The binder covers a largely hydrophobic surface on a BrnT family toxin from Rhodobacterales, where the chain's N-terminus, a short helix and the face of a β-sheet come together. The binder is a nanobody (VHH), numbered sequentially along its chain rather than by an antibody scheme.

Target sequence: MRFSWDEAKREAVLAKHGIDFVDILPMFAGRLLVIPSHRDEPRWLAIGMVDGLEYAVVFTRRGDELRLISARRAKRNERRHYHAHEP

Starting nanobody: QVQLVQSGGGLVQAGGSLRLSCAASVRTFSNYVMGWYRQAPGKQRELVADIFPGGFPMYADSGKGRFTISRDNAKNTVYLQMNRLKPEDTAVYYCHAQNILDTSTGAWGQGTQVTVSS

This is the structural model for those sequences.
């Protein structure tokens, strides 16, 4: 498995949300809540933590590629769902 | 430096089961996405399944519903349980480790042959 992204999208997300895809990667080392995002394409929404803050990342899988599509802070209901599954 | 040592595999009749194991020599196993790949003769190597440190698995279509990936972080080991095996599953299976925080290179196991006879 390898992480990838569109560099122009990385720059746009950084400018809009202050989030760099490179800095979000540690989220995938912790507990994840993963939900299918679209029914006509295999996209996923992952909720996880980086430095005590909840993030939401949209990604897709193609072969060995895990491609980051977007990243933002998790919404209130997403944070609630994430913490409700905490052991 | 990550070293991966695979075990399991072998010859099995169609419909049978095998369990593959891969032990990693690292202190920070919790930073690694572990995966299983396979390569049949004359074909490109393809992903079978991978599993994130927190235990979230993802599967390629070829083995979905028949294969289960799991990990034991206390033993630095990843497993692939393969059920209802088909001749089309015949391949060399490779364990792979990808550090989430350092994407420049991954590490590969030595490979193990799985042969499914009809």
């Amino acid at each position: 498995m390898r992480f990838s992204w569109d560099e122009a999208k990385r720059e746009a997300v950084l400018a809009k949300h202050g989030i760099d895809f490179v800095d979000i990667l540690p989220m995938f080392a912790g507990r994840l809540l993963v939900i299918p995002s679209h029914r006509d394409e295999p996209r996923w929404l992952a909720i996880g933590m980086v430095d005590g803050l909840e993030y939401a990342v949209v990604f897709t899988r193609r072969g060995d590629e895990l491609r980051l599509i977007s990243a933002r802070r998790a919404k209130r209901n997403e944070r609630r769902h994430y913490h409700a599954h905490e052991p | 430096q990550v070293q991966l040592v695979q075990s399991g595999g072998g010859l099995v009749q169609a419909g049978g089961s095998l369990r593959l194991s891969c032990a990693a020599s690292v202190r920070t196993f919790s930073n690694y996405v572990m995966g299983w790949y396979r390569q049949a003769p004359g074909k490109q190597r393809e992903l079978v399944a991978d599993i994130f440190p927190g235990g979230f698995p993802m599967y390629a279509d070829s083995g979905k519903g028949r294969f289960t990936i799991s990990r034991d972080n206390a033993k630095n080991t990843v497993y692939l349980q393969m059920n209802r095996l088909k001749p089309e599953d015949t391949a060399v299976y490779y364990c792979h480790a990808q550090n989430i925080l350092d994407t420049s290179t991954g590490a590969w196991g030595q490979g193990t042959q799985v042969t499914v006879s009809s």

All structures and effects on binding described here come from computation, not from experiment. Each candidate makes a few swaps in the running best, initially the starting nanobody, and is compared with it.

What happens with S30F and L101P? The binder's S30, in CDR1, grazes target A29, while L101, in CDR3, rests against target P26.

Prediction: The pair is expected to impair binding. F30 still only grazes A29, and P101 has no stable contact. Proline probably removes useful packing and constrains the loop, with no compensation from the new aromatic ring.

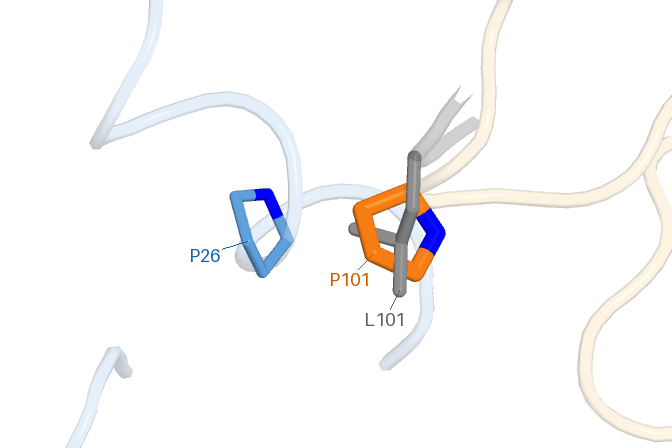
Close-up of L101P near target P26, with the old side chain gray, the new one orange and target residues blue. In every panel, a dashed line is a polar contact in that particular model; a bond that most other predictions lack is treated as absent in the text.

How do N99D and T105D fare? Neither original CDR3 residue makes lasting contact with the target.

Prediction: Modelled affinity falls sharply. The aspartates make no lasting contact either, so contacts do not explain the result. The added negative charge might disturb the loop's shape.

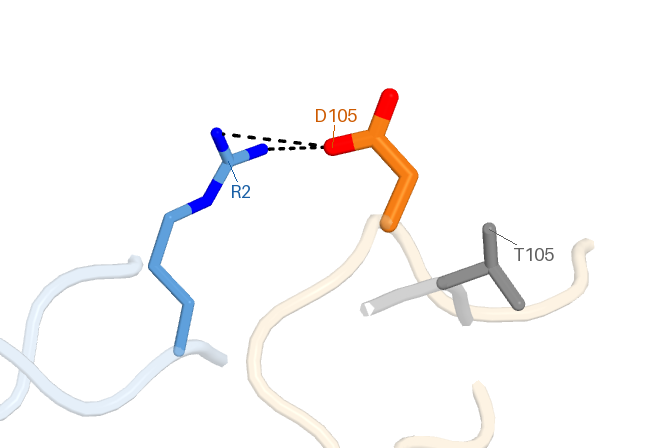
Close-up of T105D with target R2.

What follows from V33N, P57I and I100G? V33 in CDR1 touches target M1, P57 in CDR2 has no steady partner, and I100 in CDR3 nestles among target F3, L25, F28 and A29.

Prediction: The combination is predicted to be very damaging. The binder docks differently: N33 meets target L33 and V34, hydrogen-bonding to the latter's backbone, while I57 brushes M1 and G100 skims L33, V34, I35 and H81. Losing the isoleucine anchor is a plausible cause, though no swap is isolated.

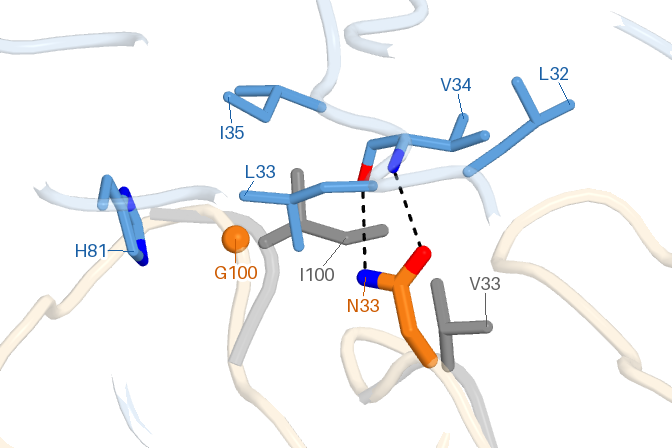
I100G and V33N, with the old binder laid onto the new pose, beside target L32, L33, V34, I35 and H81.

What does isoleucine do in V33I and P53I? V33 lies against target M1, and P53 in CDR2 against target A29.

Prediction: Computed affinity drops steeply, and no reliable binding pose emerges. Both swaps add bulk, so crowding is possible, as is a change in CDR2's shape without its proline.

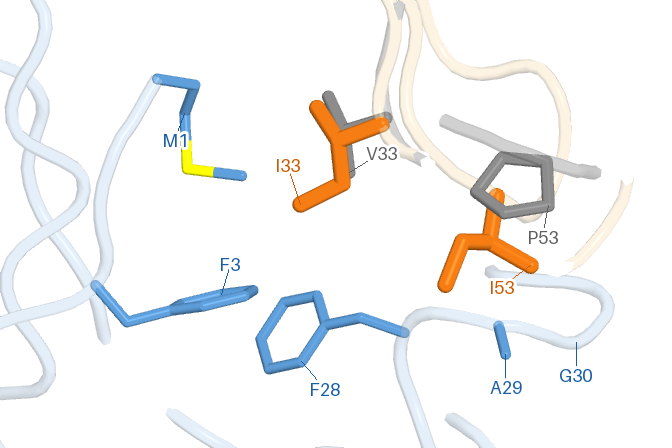
P53I and V33I laid onto the earlier design's pose, with target M1, F3, F28, A29 and G30.

What comes of M58I, H96M and L101Y? M58 in CDR2 reaches target W44, F59 and R61. In CDR3, H96 brushes target M1 and L101 covers target P26.

Prediction: Together they are predicted to be strongly deleterious. The complex is too uncertain to assign contacts. A branched isoleucine may not match methionine's flexible reach, but any of the swaps could be responsible.

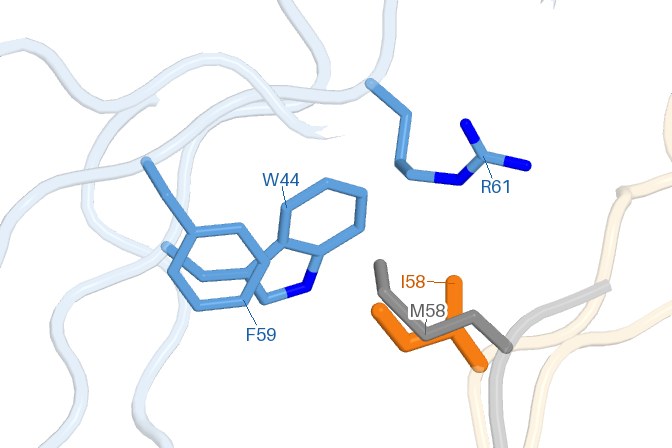
Close-up of M58I with target W44, F59 and R61.

How does the interface respond to F52W and L101I? The ring of F52, in CDR2, sits among target F28, L32 and L66, and L101 touches target P26.

Prediction: These swaps are expected to impair binding severely, leaving no trustworthy pose. Both preserve hydrophobic character, so shape is the likelier issue: tryptophan may be too large, or isoleucine may branch too near the backbone.

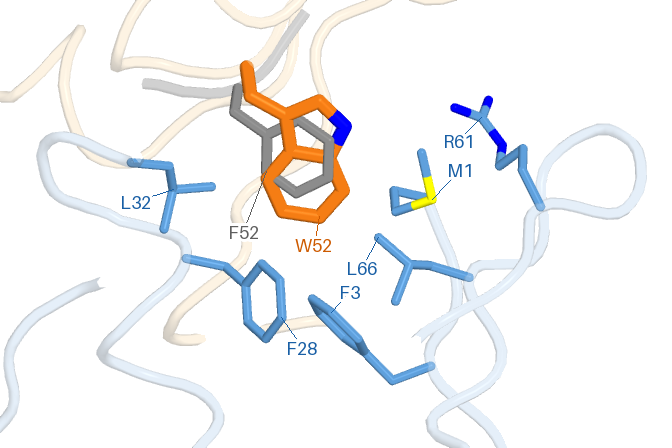
Close-up of F52W with target M1, F3, F28, L32, R61 and L66.

What is the effect of S30V, D50F and I100M? S30 skims target A29, D50 in CDR2 forms a salt bridge with target R61, and I100 occupies the patch around target F3 and F28.

Prediction: Predicted affinity falls a long way, and the binder cannot be placed with confidence. Phenylalanine cannot pair with arginine's charge as aspartate does, and methionine may fit the patch less snugly.

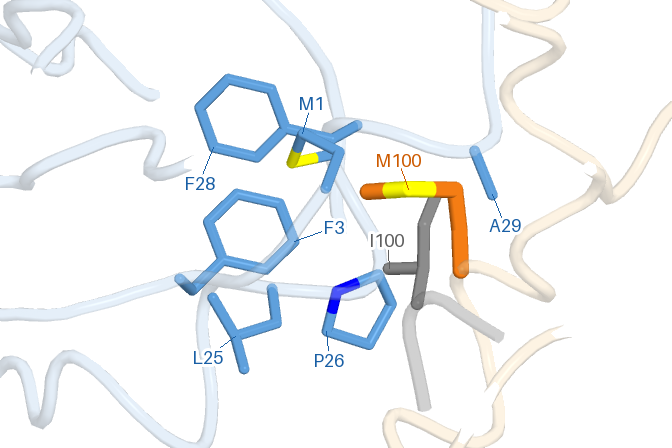
Close-up of I100M with target M1, F3, L25, P26, F28 and A29.

Where do F52M and L101Y lead? F52 contacts target F28, L32 and L66, and L101 contacts target P26.

Prediction: The candidate is predicted to be highly deleterious. The pose shifts, with M52 touching M1 and F28, and Y101 still on P26. Binder M58 loses target R61, and I100 loses F28. The phenyl ring may have been holding the neighbouring contacts in register.

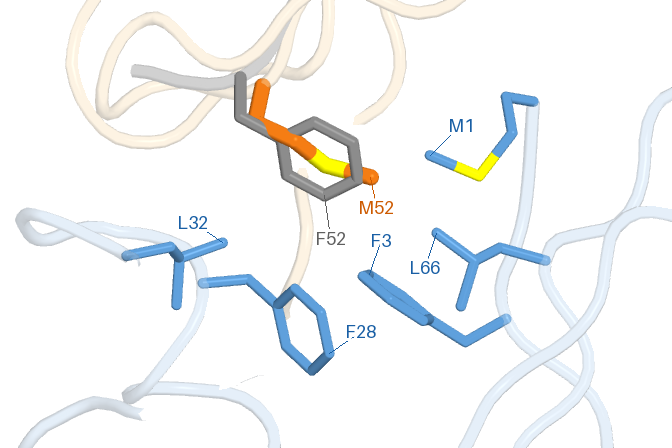
Close-up of F52M with target M1, F3, F28, L32 and L66.

What do T103N and G106S bring? Both lie in CDR3, where T103 lightly touches target F3 and L25, and G106 has no regular partner.

Prediction: The pair is predicted to be advantageous and becomes the running best. N103 lies against target R2 and hydrogen-bonds to the backbone of F3, while binder L101 gains target L25. S106 stays out of contact. The new hydrogen bond is the likeliest contributor, although serine could also steady the loop.

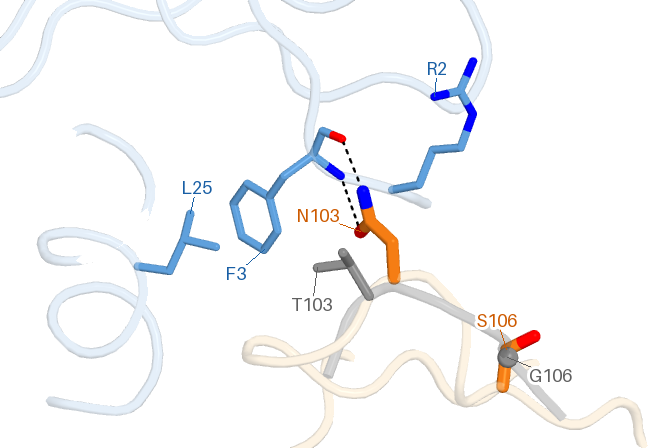
Close-up of T103N and G106S with target R2, F3 and L25.

How do F52G, L101S and N103Y play out? F52 now touches target M1, F28, L32 and L66, L101 covers L25 and P26, and N103 meets R2 and bonds to the F3 backbone.

Prediction: A large fall in affinity is predicted. In a different pose, the G52 backbone hydrogen-bonds to target H85, S101 is disengaged, and Y103 lands on M1, L32 and L66. Stripping away hydrophobic side chains probably undoes the original fit.

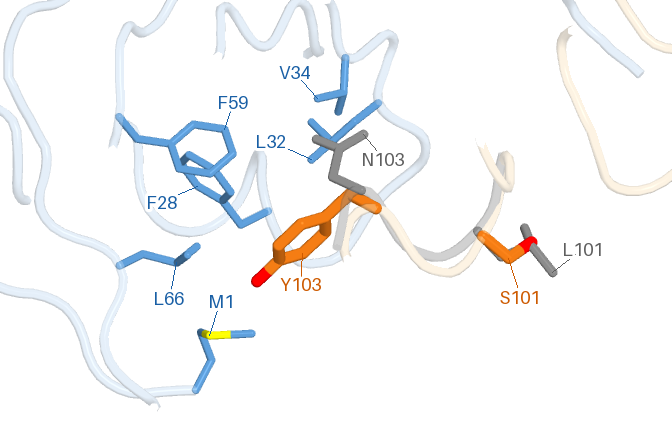
N103Y and L101S, with the old binder laid onto the new pose, beside target M1, F28, L32, V34, F59 and L66.

What results from M58I and Q98I? M58 spans target W44, F59 and R61, and Q98 in CDR3 touches target M1.

Prediction: The swaps are expected to be very damaging. I58 keeps F59 and R61 but misses W44, and I98 touches R2 instead of M1. Some neighbours gain contacts, but binder V33 and D50 lose M1, and framework Y37 loses its hydrogen bond to the M1 backbone. A looser hold on the target's N-terminus may explain the loss.

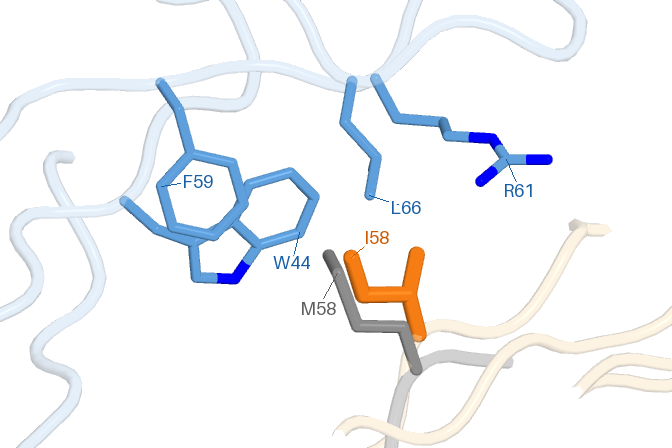
Close-up of M58I with target W44, F59, R61 and L66.

What about I100G and L101R? These CDR3 neighbours together cover target F3, L25, P26, F28 and A29.

Prediction: Modelled affinity plunges, and no dependable pose is found. Glycine offers no side chain and arginine brings charge to a nonpolar surface, so the loop probably loses its hydrophobic hold.

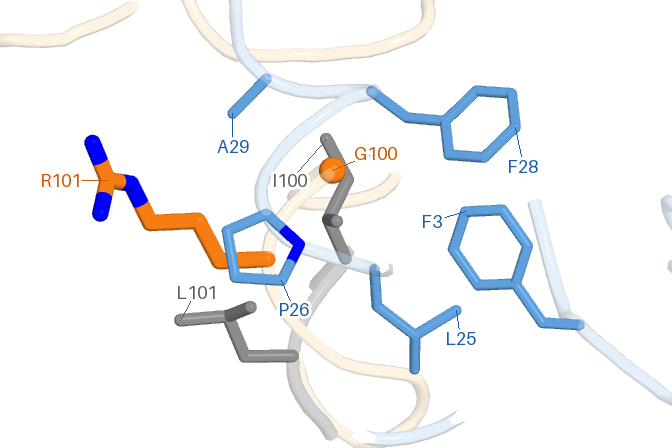
Close-up of I100G and L101R with target F3, L25, P26, F28 and A29.

What changes with G54A and Q98M? G54 in CDR2 skims target A29 and G30, and Q98 lies against target M1.

Prediction: Predicted affinity rises, making this the running best. A54 touches target R31, and M98 reaches both M1 and F3. Binder H96 gains a hydrogen bond to the M1 backbone, and target L25 passes from L101 to N103. Flexible, nonpolar methionine plausibly suits this site, though the swaps are not separated.

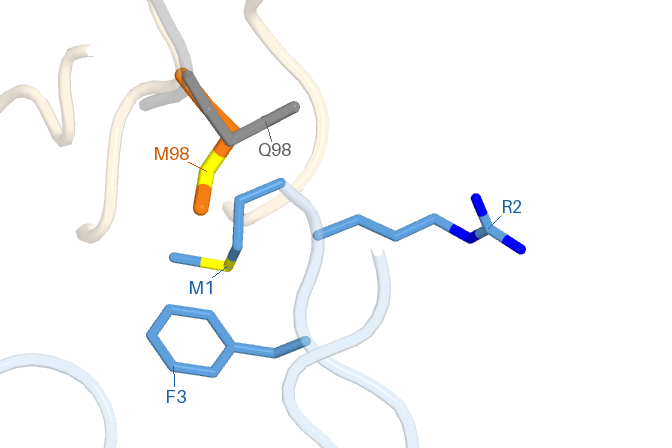
Close-up of Q98M with target M1, R2 and F3.

How do F56N, I100L and N103D perform? F56 in CDR2 rests on target V34, I100 sits among F3, L25, F28 and A29, and N103 touches F3 and L25 while bonding to the F3 backbone.

Prediction: They are predicted to impair binding greatly, and the pose is unresolved. Asparagine gives up the ring's packing, leucine changes the anchor's shape, and aspartate's side chain cannot donate a hydrogen bond. Any of these could matter.

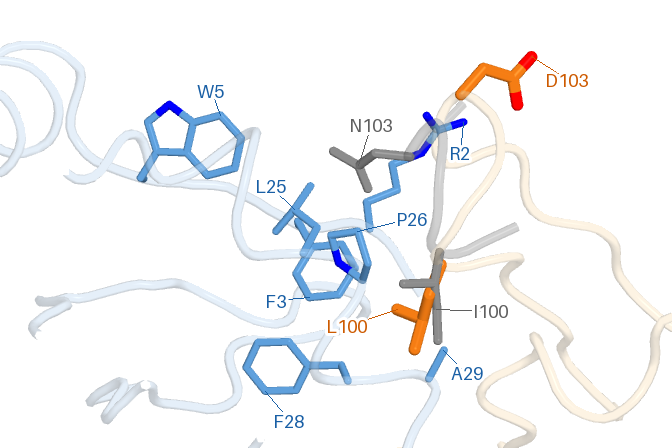
Close-up of I100L and N103D with target R2, F3, W5, L25, P26, F28 and A29.

What do P53A and L101M do? P53 sits against target A29, and L101 against target P26.

Prediction: This pair is predicted to be deleterious. M101 retains P26, but A53 only grazes F28 and A29. Proline's ring may supply packing and rigidity that alanine lacks.

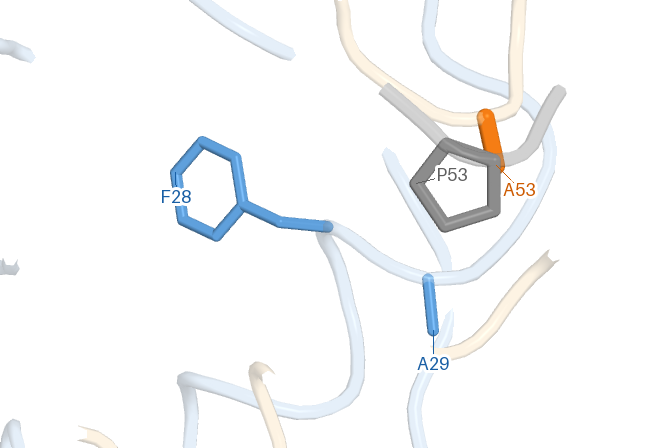
Close-up of P53A with target F28 and A29.

What is the outcome of D50S and F56Q? D50 touches target M1 and pairs with target R61, while F56 covers target V34.

Prediction: Expected affinity falls heavily, with no credible pose. Serine cannot form the salt bridge and glutamine is a poor partner for valine, so both swaps may contribute.

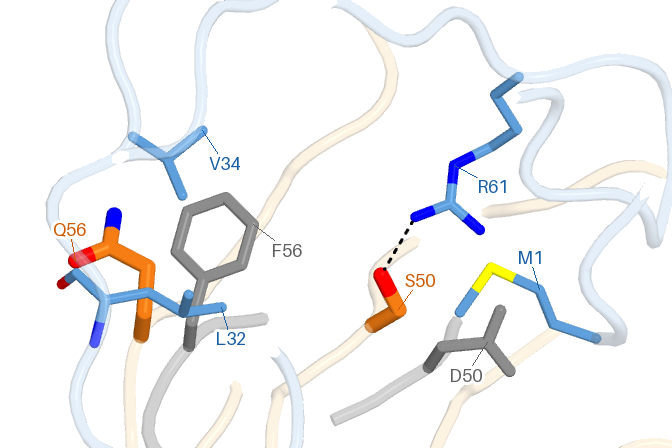
Close-up of F56Q and D50S with target M1, L32, V34 and R61.

How do P53L, F56H and I100V turn out? P53 meets target A29, F56 meets V34, and I100 meets F3, L25, F28 and A29.

Prediction: The set is predicted to be severely damaging, and its placement is uncertain. Leucine frees the backbone, histidine is more polar, and valine is shorter, so several close fits may loosen at once.

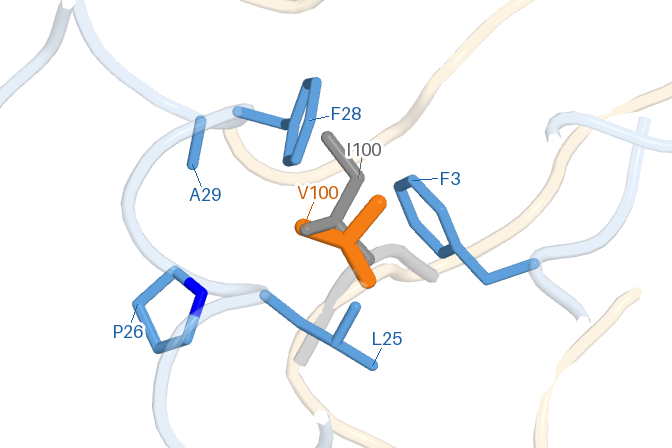
I100V laid onto the earlier design's pose, with target F3, L25, P26, F28 and A29.

What follows M58E, M98Y and L101F? M58 lies across target W44, F59 and R61, M98 touches M1 and F3, and L101 touches P26.

Prediction: Computed affinity declines markedly. Y98 adds target R2, F101 adds A29 and binder F56 gains F59, but E58 merely brushes R61. Binder D50 loses M1, and the H96 and N103 hydrogen bonds to the target backbone disappear. The extra aromatic contact apparently cannot offset these losses.

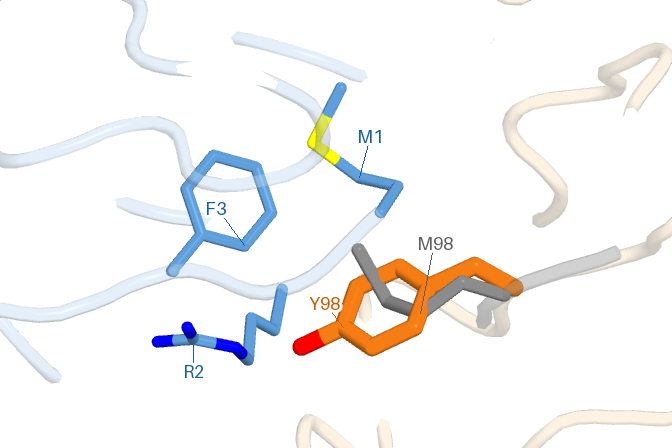
Close-up of M98Y with target M1, R2 and F3.

What happens with V33N, A54G and P57A? V33 touches target M1, A54 touches target R31, and P57 has no steady partner.

Prediction: The combination is predicted to be beneficial and becomes the running best. N33 keeps M1, the restored G54 skims G30, and A57 stays out of contact. Binder F52 trades target L32 for F3, F56 picks up L32, and L47 gains D64, while H96 loses its hydrogen bond and I100 loses L25. These mixed changes give no clear explanation. They do suggest that A54 is dispensable and that V33N need not disrupt the pose.

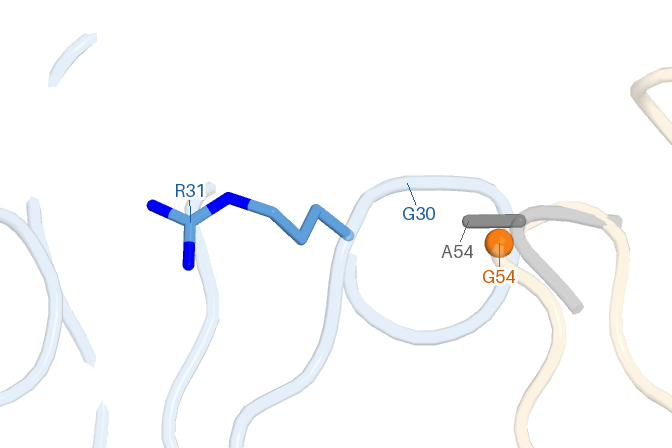
Close-up of A54G with target G30 and R31.

This last candidate is the overall best. It carries V33N, P57A, Q98M, T103N and G106S, has a confidently modelled interface, and is predicted to bind far better than the starting nanobody.

Final nanobody: QVQLVQSGGGLVQAGGSLRLSCAASVRTFSNYNMGWYRQAPGKQRELVADIFPGGFAMYADSGKGRFTISRDNAKNTVYLQMNRLKPEDTAVYYCHAMNILDNSTSAWGQGTQVTVSS

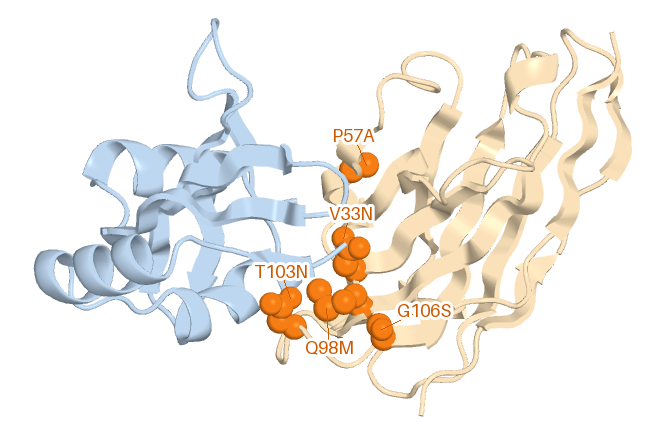
The whole final complex, with the target pale blue, the binder pale orange and side chains that differ from the start shown as orange spheres.

The predictions favor a close-fitting hydrophobic core: binder F52 against target M1, F3, F28 and L66, and I100 against F3, F28 and A29. Around it, they favor proline at 53 and leucine at 101 on the target's helix, phenylalanine at 56 over L32, V34 and F59, and flexible methionines at 58, reaching W44, and at 98, covering M1 and F3. Polar groups do well with specific partners: D50 with target R61, Y37 with the M1 backbone, and N103 with the F3 backbone.

Because swaps always came in groups, these preferences are inferences. Still, the predictions argue against resizing 52 or 100, replacing methionine at 58 with a branched or charged residue, making 56 polar, removing the charge at 50, or adding aspartates to CDR3. They favor keeping the core intact and refining its edge, especially beside the target's N-terminus.